# Reading a minibinder interface on cysteine dioxygenase

A tryptophan followed by two prolines marks one edge of this site on cysteine dioxygenase, a surface made mostly of β-strands. Facing it is an 82-residue minibinder with a helix and five strands.

Target: MRLDGPGGSEAWLIGWPPGTGTGWHDHADSLGAFMTASGELKENSLAARLPTDGWKTLELTDDVDRQRRLGAGQGRAFGRHHVHEVLNESPDRHAVSVHAYYPPLPQIRRYSRSGRVLRLEQVERPEDWQ

Starting binder, our first working design: QEDDDEVSLKEFLTFLRNVKVVANRAESPDRSIVDVTLRFPDANGNEVEYPSRVRFEKLADGKWSTFVRVLRNGKERTRIFQ

Predicted complex (target, then binder):
Amino acid sequence: MRLDGPGGSEAWLIGWPPGTGTGWHDHADSLGAFMTASGELKENSLAARLPTDGWKTLELTDDVDRQRRLGAGQGRAFGRHHVHEVLNESPDRHAVSVHAYYPPLPQIRRYSRSGRVLRLEQVERPEDWQ
Amino acid sequence: QEDDDEVSLKEFLTFLRNVKVVANRAESPDRSIVDVTLRFPDANGNEVEYPSRVRFEKLADGKWSTFVRVLRNGKERTRIFQ
Repeated sequence: MRLDGPGGSEAWLIGWPPGTGTGWHDHADSLGAFMTASGELKENSLAARLPTDGWKTLELTDDVDRQRRLGAGQGRAFGRHHVHEVLNESPDRHAVSVHAYYPPLPQIRRYSRSGRVLRLEQVERPEDWQ
Repeated sequence: QEDDDEVSLKEFLTFLRNVKVVANRAESPDRSIVDVTLRFPDANGNEVEYPSRVRFEKLADGKWSTFVRVLRNGKERTRIFQ
């Protein structure tokens, strides 16, 4: 039974201690959105389509980085395979956000980044989260 | 279905705007909470409110732990940010 959001979506409520972040990741084939409920969050994202397989390390081209700051009541929606990180850069304030995914997340890929070099580090599936 | 995908994205933004912060307090220097009310339509389209809590706890090593509960399915998740 689909239970947590409209149209069989999955919803998440996320807390952000000062100075914490997600790291770079994607959302596979799920559409997504998030909104800051309390505090302020920064989103760094890539304005690029990455190959879905066949690579471990990738060099990004110039001018793909996008940044947004999202205070309470502000949010982002994104399509399939969106790659981003979300950070609470405050040294002393918690933040809270709400996220929704449709369909519910089948997996995520986590990346590390050094300059323009992106490295696929891990694939996580729902069974790994519980 | 393509039309469902587009509608769902717009619904995500509308849904997310319905989150209401109902408490934000420190219980101690190492523990605080933010309580929110999530509002979801049920299968019949009636809006249902779900009390939800985010708890922040500073661990002995100085790292923060978060505990997130969304009550509709009883699912609880803990995320540790470093």

Every structure and outcome here is an in silico prediction, with nothing measured at the bench.

## 1. V34W, F56V, R72K

What happens when the binder's strands take V34W, F56V and R72K?

Result: Predicted affinity falls, and the mutant cannot be placed reliably. Binder Val34 normally touches target Val96, Phe56 covers target Gly15, Trp16, Pro17, His94 and Val96, and Arg72 only grazes target Asp4. Crowding at 34 or lost coverage at 56 could be responsible.

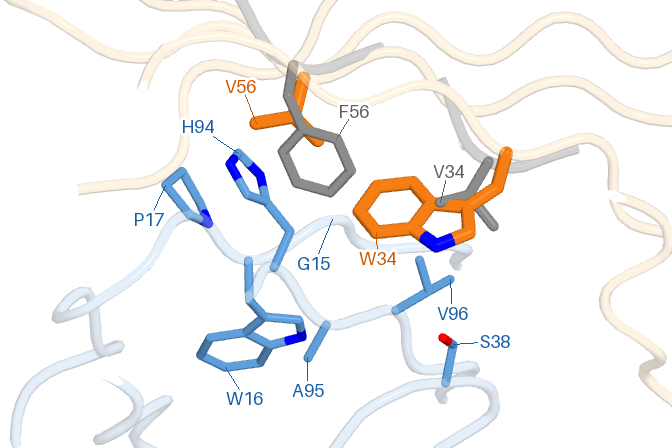
F56V and V34W near target Trp16, Pro17, His94 and Val96, with old side chains gray, new ones orange and target residues blue. Here and below, any dashes link polar atoms that lie close in one sampled model; only those that persist from model to model count as bonds in the text.

## 2. R17Y, V34L, E76F

How does the binder respond to R17Y in its helix, with V34L and E76F in its strands?

Result: It is a far poorer predicted binder, with no dependable pose. Binder Arg17 and Glu76 had little or no target contact. Leucine may fit against target Val96 less neatly than Val34, though this change is not isolated.

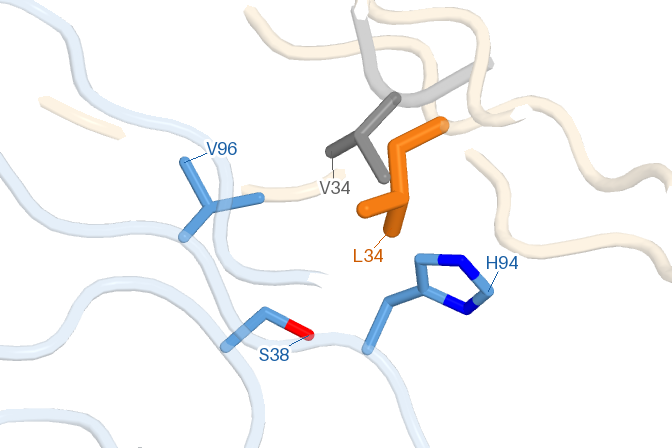
V34L beside target Ser38, His94 and Val96.

## 3. V34I, F56W, F81L

All of V34I, F56W and F81L keep hydrophobic character. What do you expect?

Result: The mutant underperforms badly in silico, and its placement is uncertain. The larger side chains may crowd target Val96, which binder Val34 and Phe56 share. F81L also removes a ring that lay against target Ile14, Pro17 and Thr20.

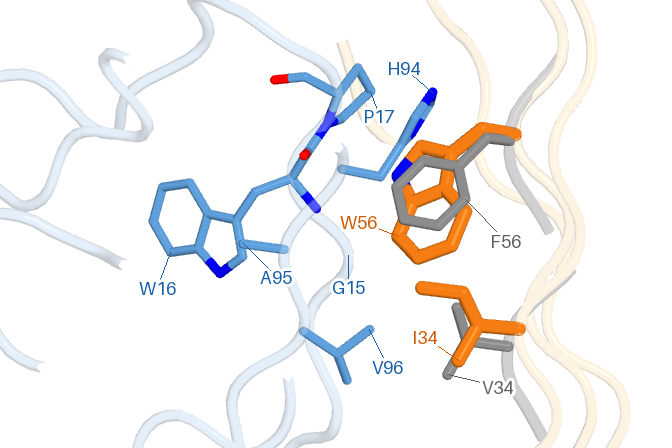
F56W and V34I near target Trp16, Pro17, His94 and Val96.

## 4. W64M, R72Y

What do W64M and R72Y do on the binder's fourth strand?

Result: Predicted affinity drops steeply, and no trustworthy complex emerges. Binder Trp64 rested on target Pro17 and His94, ring partners that flexible methionine probably covers less well. Tyr72 also gives up a positive charge near target Asp4.

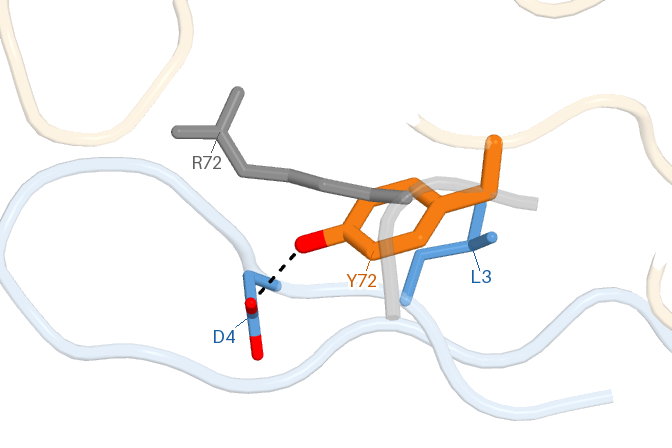
R72Y beside target Leu3 and Asp4.

## 5. F15V, L38M, F56K

Suppose we combine F15V, L38M and F56K. Which way does the prediction move?

Result: This is a poorer predicted binder, lacking a convincing pose. Binder Phe15 touched target Pro6 and Ala11, and Leu38 touched target Val98. Shrinking residue 15 may leave a gap, while Lys56 would bring charge to a largely nonpolar patch.

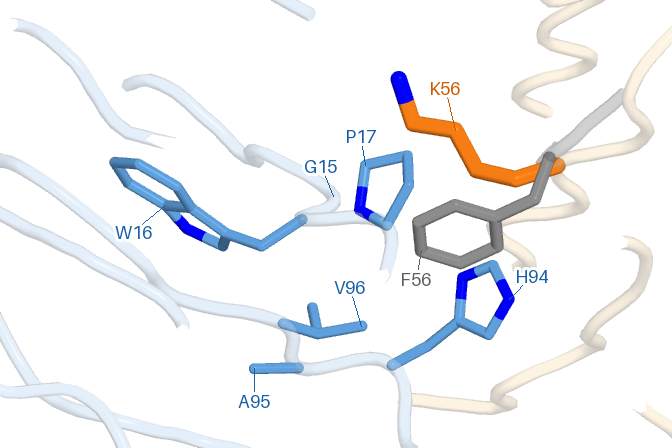
F56K near target Gly15, Trp16, Pro17 and His94.

## 6. F40R, S52L, R77L

What comes of redistributing charge and hydrophobicity through F40R, S52L and R77L?

Result: Predicted affinity is essentially unchanged, and the working design stays. Binder Leu52 now meets target Leu13, while residues 40 and 77 remain marginal. The binder shifts, however: its helix leaves target Ala77, and its Val68 leaves target Leu13. Gains and losses may cancel.

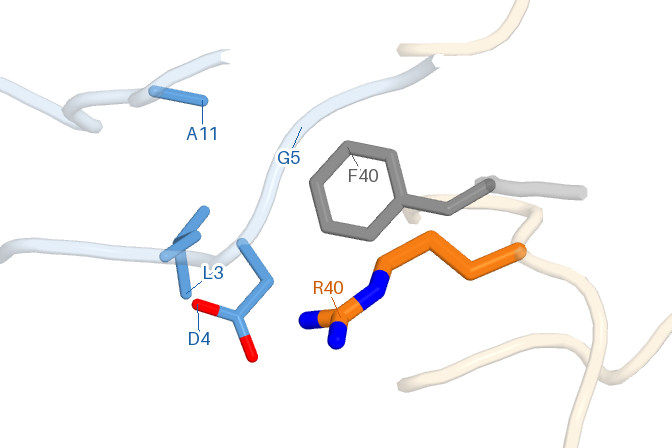
F40R near target Leu3, Asp4, Gly5 and Ala11.

## 7. F15W, I80V

How does the binder fare with F15W in the helix and I80V in the last strand?

Result: Predicted affinity rises sharply, and this mutant becomes the working design. Binder Trp15 keeps target Pro6 and exchanges target Ala11 for Gly7. Proline and glycine offer a surface well suited to a broad, flat indole. Binder Phe40 also reaches target Gly5, and Arg17 settles against target Met35. Residue 80 has no steady target contact before or after, so Trp15 is the likelier cause, although the two are not separated.

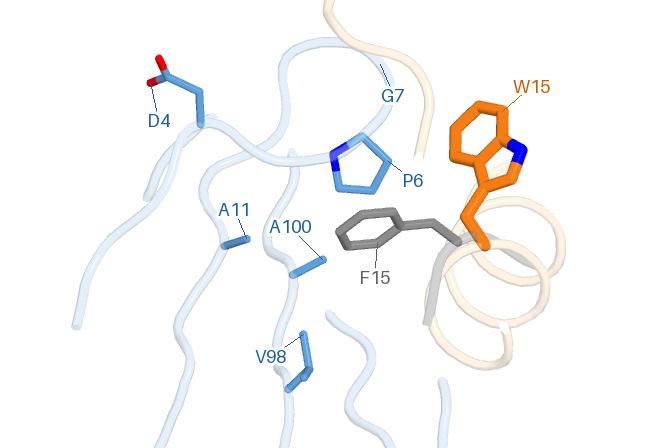
F15W beside target Pro6, Gly7 and Ala11.

## 8. F12L, F56H, Q82I

Starting from this working design, what follows from F12L, F56H and Q82I?

Result: The mutant is a much poorer predicted binder. Binder residue 12 trades target Ser9 and Tyr102 for Leu31 and Gly32. Binder His56 lets go of target Val96 but hydrogen-bonds to the target's Trp16 backbone, and residue 82 stays off the interface. Binder Pro41 loses its backbone hydrogen bond with target Gly7. Losing the aromatic pairing with target Tyr102 is one plausible cost.

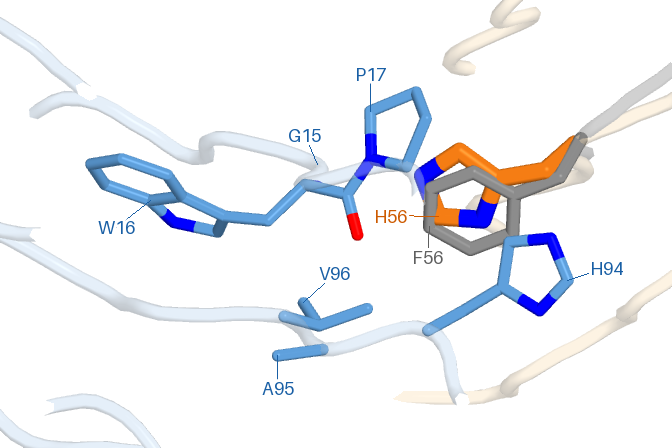
F56H near target Gly15, Trp16, Pro17 and His94.

## 9. F12I, F40A, F56Y

What if three binder phenylalanines change together, as F12I, F40A and F56Y?

Result: Predicted affinity plunges, leaving no reliable pose. The changes remove the rings facing target Tyr102 and target Gly5 and Pro6, which probably thins the packing. The effect of binder Tyr56 cannot be read separately.

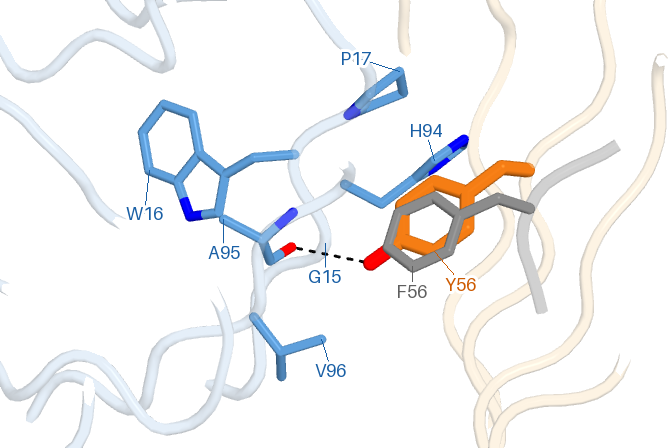
F56Y near target Trp16, Pro17, His94 and Val96.

## 10. W15S, R79V

Where do W15S and R79V take the design?

Result: It underperforms by a wide margin in silico. Binder Ser15 no longer reaches target Pro6 and Gly7, and Val79 loses the arginine's hydrogen bond to the target's Gln130 backbone. Both replacements appear too short, consistent with a need for a large ring at 15.

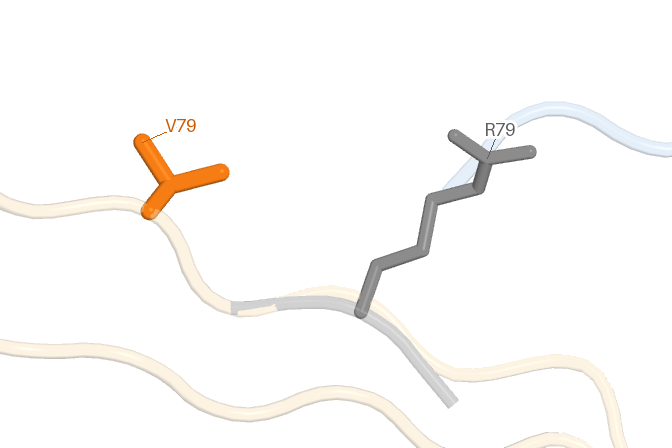
R79V, with the old binder overlaid on the new pose and no target residue near enough to draw.

## 11. D5S, L16F, V54M

What is your prediction for D5S, L16F and V54M?

Result: A far poorer predicted binder emerges, with an unresolved pose. Binder Leu16 nestled among target Ala33, Phe34, Met35 and Val98, and Val54 sat against target Leu13 and Val96, so larger side chains may not fit. Ser5 also forfeits the salt bridge between binder Asp5 and target Arg80.

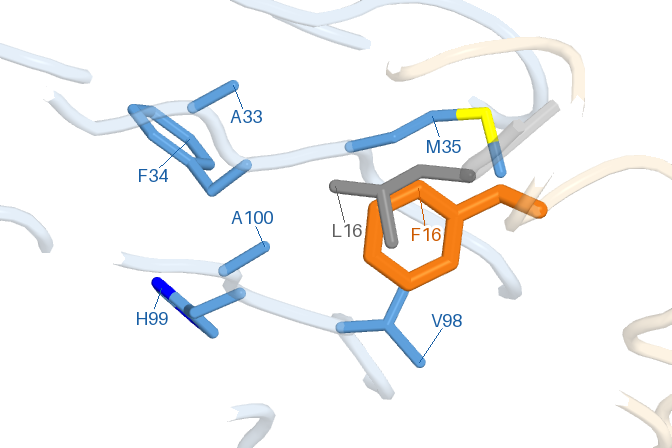
L16F among target Ala33, Phe34, Met35 and Val98.

## 12. S32V, F56H, F81Y

How does F56H behave in the company of S32V and F81Y?

Result: The mutant outperforms the working design in silico and replaces it. Binder His56 gives up target Val96 but still covers Gly15, Trp16, Pro17 and His94, now hydrogen-bonding to both the Trp16 backbone and His94. Binder Val32 keeps contact with target His94, and the Tyr81 hydroxyl bonds to the target's Met1 backbone. Rings that add well-placed polar atoms seem to suit these edges. Since His56 also appears in mutant 8, its companions evidently matter, and no single change earns the credit.

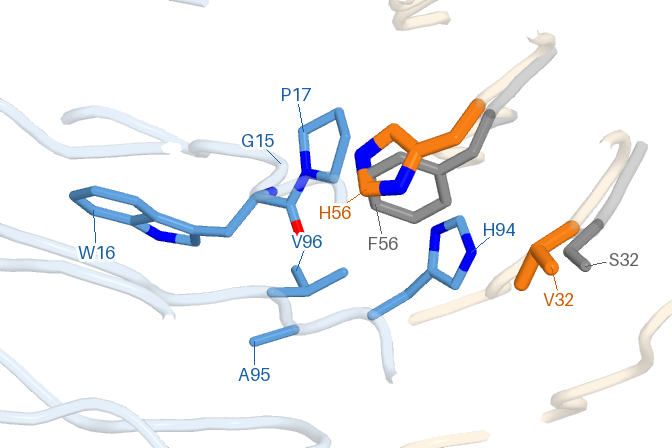
F56H and S32V near target Trp16, Pro17, His94 and Val96.

## 13. V54I, Q82I

With those changes carried forward, what do V54I and Q82I do?

Result: Predicted affinity falls. Binder Ile54 touches target Leu13 and Val96 just as valine did, and residue 82 remains uninvolved. Yet binder Pro41, Tyr50 and Arg77 lose hydrogen bonds to the target backbone at Gly7, Asp4 and Arg2. Extra bulk at 54 may nudge these partners apart.

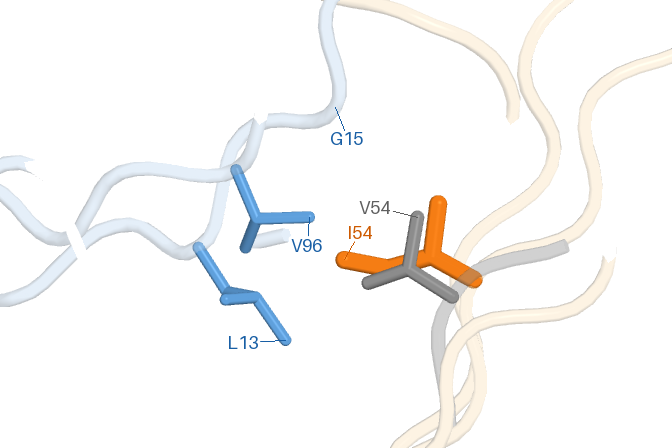
V54I beside target Leu13, Gly15 and Val96.

## 14. N18G, P41R, R79N

How about N18G in the helix, with P41R and R79N in the strands?

Result: This mutant is a far poorer predicted binder. Binder Arg41 lacks the backbone hydrogen bond that proline made with target Gly7, perhaps because the rigid ring held the chain in position. Binder Asn79 keeps target Met1 but loses Gln130. Gly18 only brushes target Met35 and may loosen the helix.

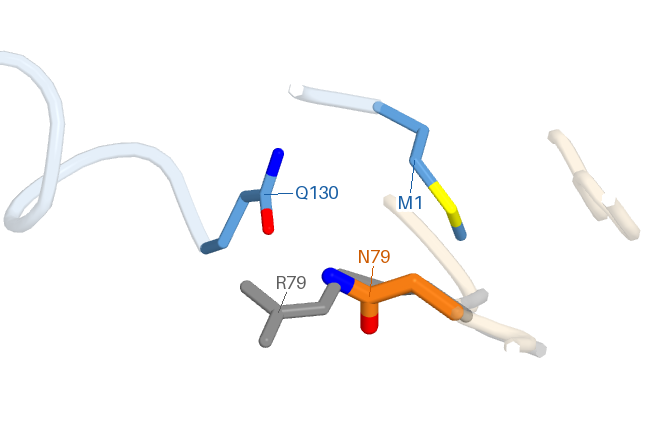
R79N near target Met1 and Gln130.

## 15. E2L, L9E

What happens when E2L and L9E swap a glutamate and a leucine?

Result: Predicted affinity holds about level, so the working design is retained. Binder residue 2 stays clear of the target. Binder Glu9 leaves target Leu31 for Ala77 and Phe78, and hydrogen-bonds to the target's Gly79 backbone. The new contacts may simply compensate for the old.

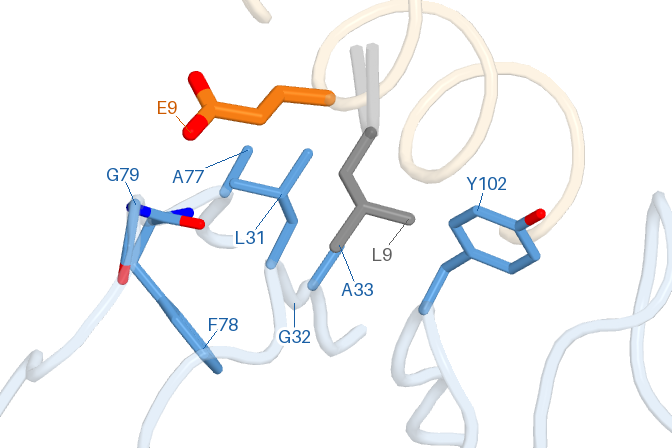
L9E near target Leu31, Ala77, Phe78 and Gly79.

## 16. R17E, V68A

R17E reverses a charge and V68A trims a side chain. What is the effect?

Result: In silico, the mutant underperforms heavily. Binder Glu17 hardly reaches target Met35, where arginine's longer chain had lain, and Ala68 only skims target Met1 and Leu13. Binder Leu16 also loses target His99 and Ala100, suggesting that the loosening spreads.

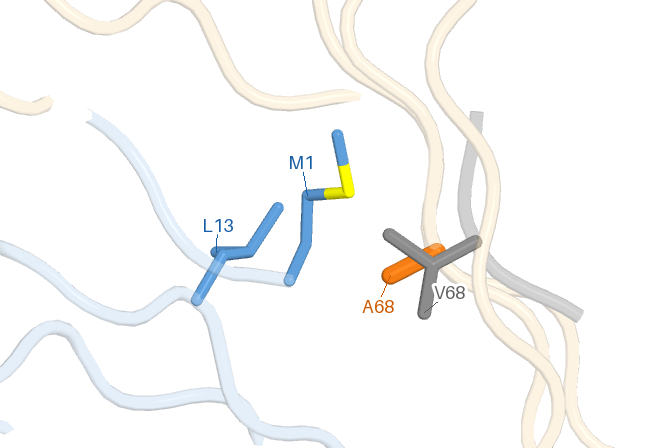
V68A beside target Met1 and Leu13.

## 17. R17F, Y50H, W64L

What do three changes involving rings, R17F, Y50H and W64L, produce?

Result: Predicted affinity falls a long way, and the binder shifts position. Binder Phe17 loses target Met35, and Leu64 loses target Pro17, Pro18 and His94. Binder His50 touches target Asp4 without tyrosine's backbone hydrogen bond. As in mutant 4, a smaller residue at 64 seems unable to replace the indole.

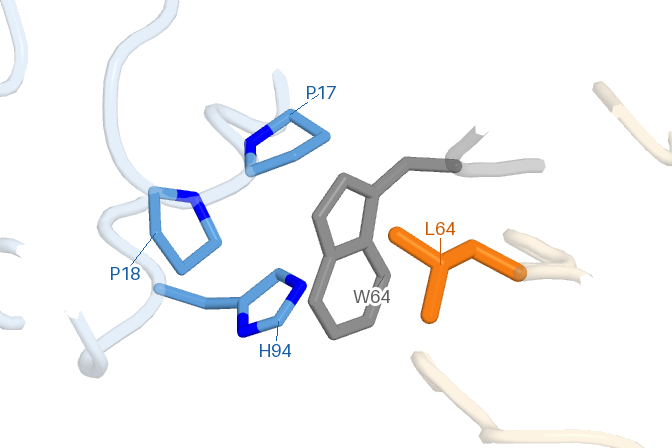
W64L near target Pro17, Pro18 and His94.

## What the target asks of a binder

The best design is mutant 12, carrying F15W, S32V, F56H, I80V and F81Y. It is a far better predicted binder than the start, with a confidently modelled interface.

Final binder: QEDDDEVSLKEFLTWLRNVKVVANRAESPDRVIVDVTLRFPDANGNEVEYPSRVRHEKLADGKWSTFVRVLRNGKERTRVYQ

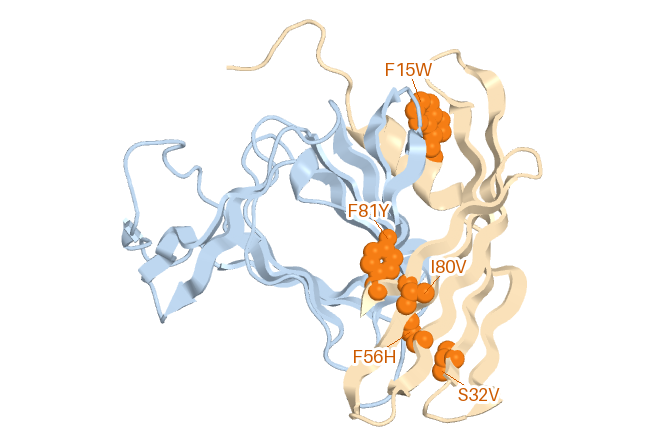
The final complex, with the target pale blue, the binder pale orange and side chains that differ from the start as orange spheres.

Because the changes come in groups, preferences at single positions remain inferences. The predictions favor binder rings at the margins: Trp15 over target Pro6 and Gly7, Phe12 against target Tyr102, and Trp64 against target Pro17, Pro18 and His94. In the middle they favor modest aliphatic side chains, with Leu16 near target Phe34 and Val98, and Val34, Val54 and Val68 across target Val96 and Leu13.

They also favor hydrogen bonds to the target's backbone, from binder Pro41, Tyr50, Arg77 and Tyr81, and from His56 when accompanied by Val32 and Tyr81. Long arginines at binder positions 17 and 79 appear useful for reaching target Met35 and Gln130, while positions 2 and 9 look more tolerant.

The predictions argue against enlarging binder residues 16, 34 and 54, shrinking 12, 15, 64 or 68, and disturbing the backbone contacts along the target's N-terminal stretch.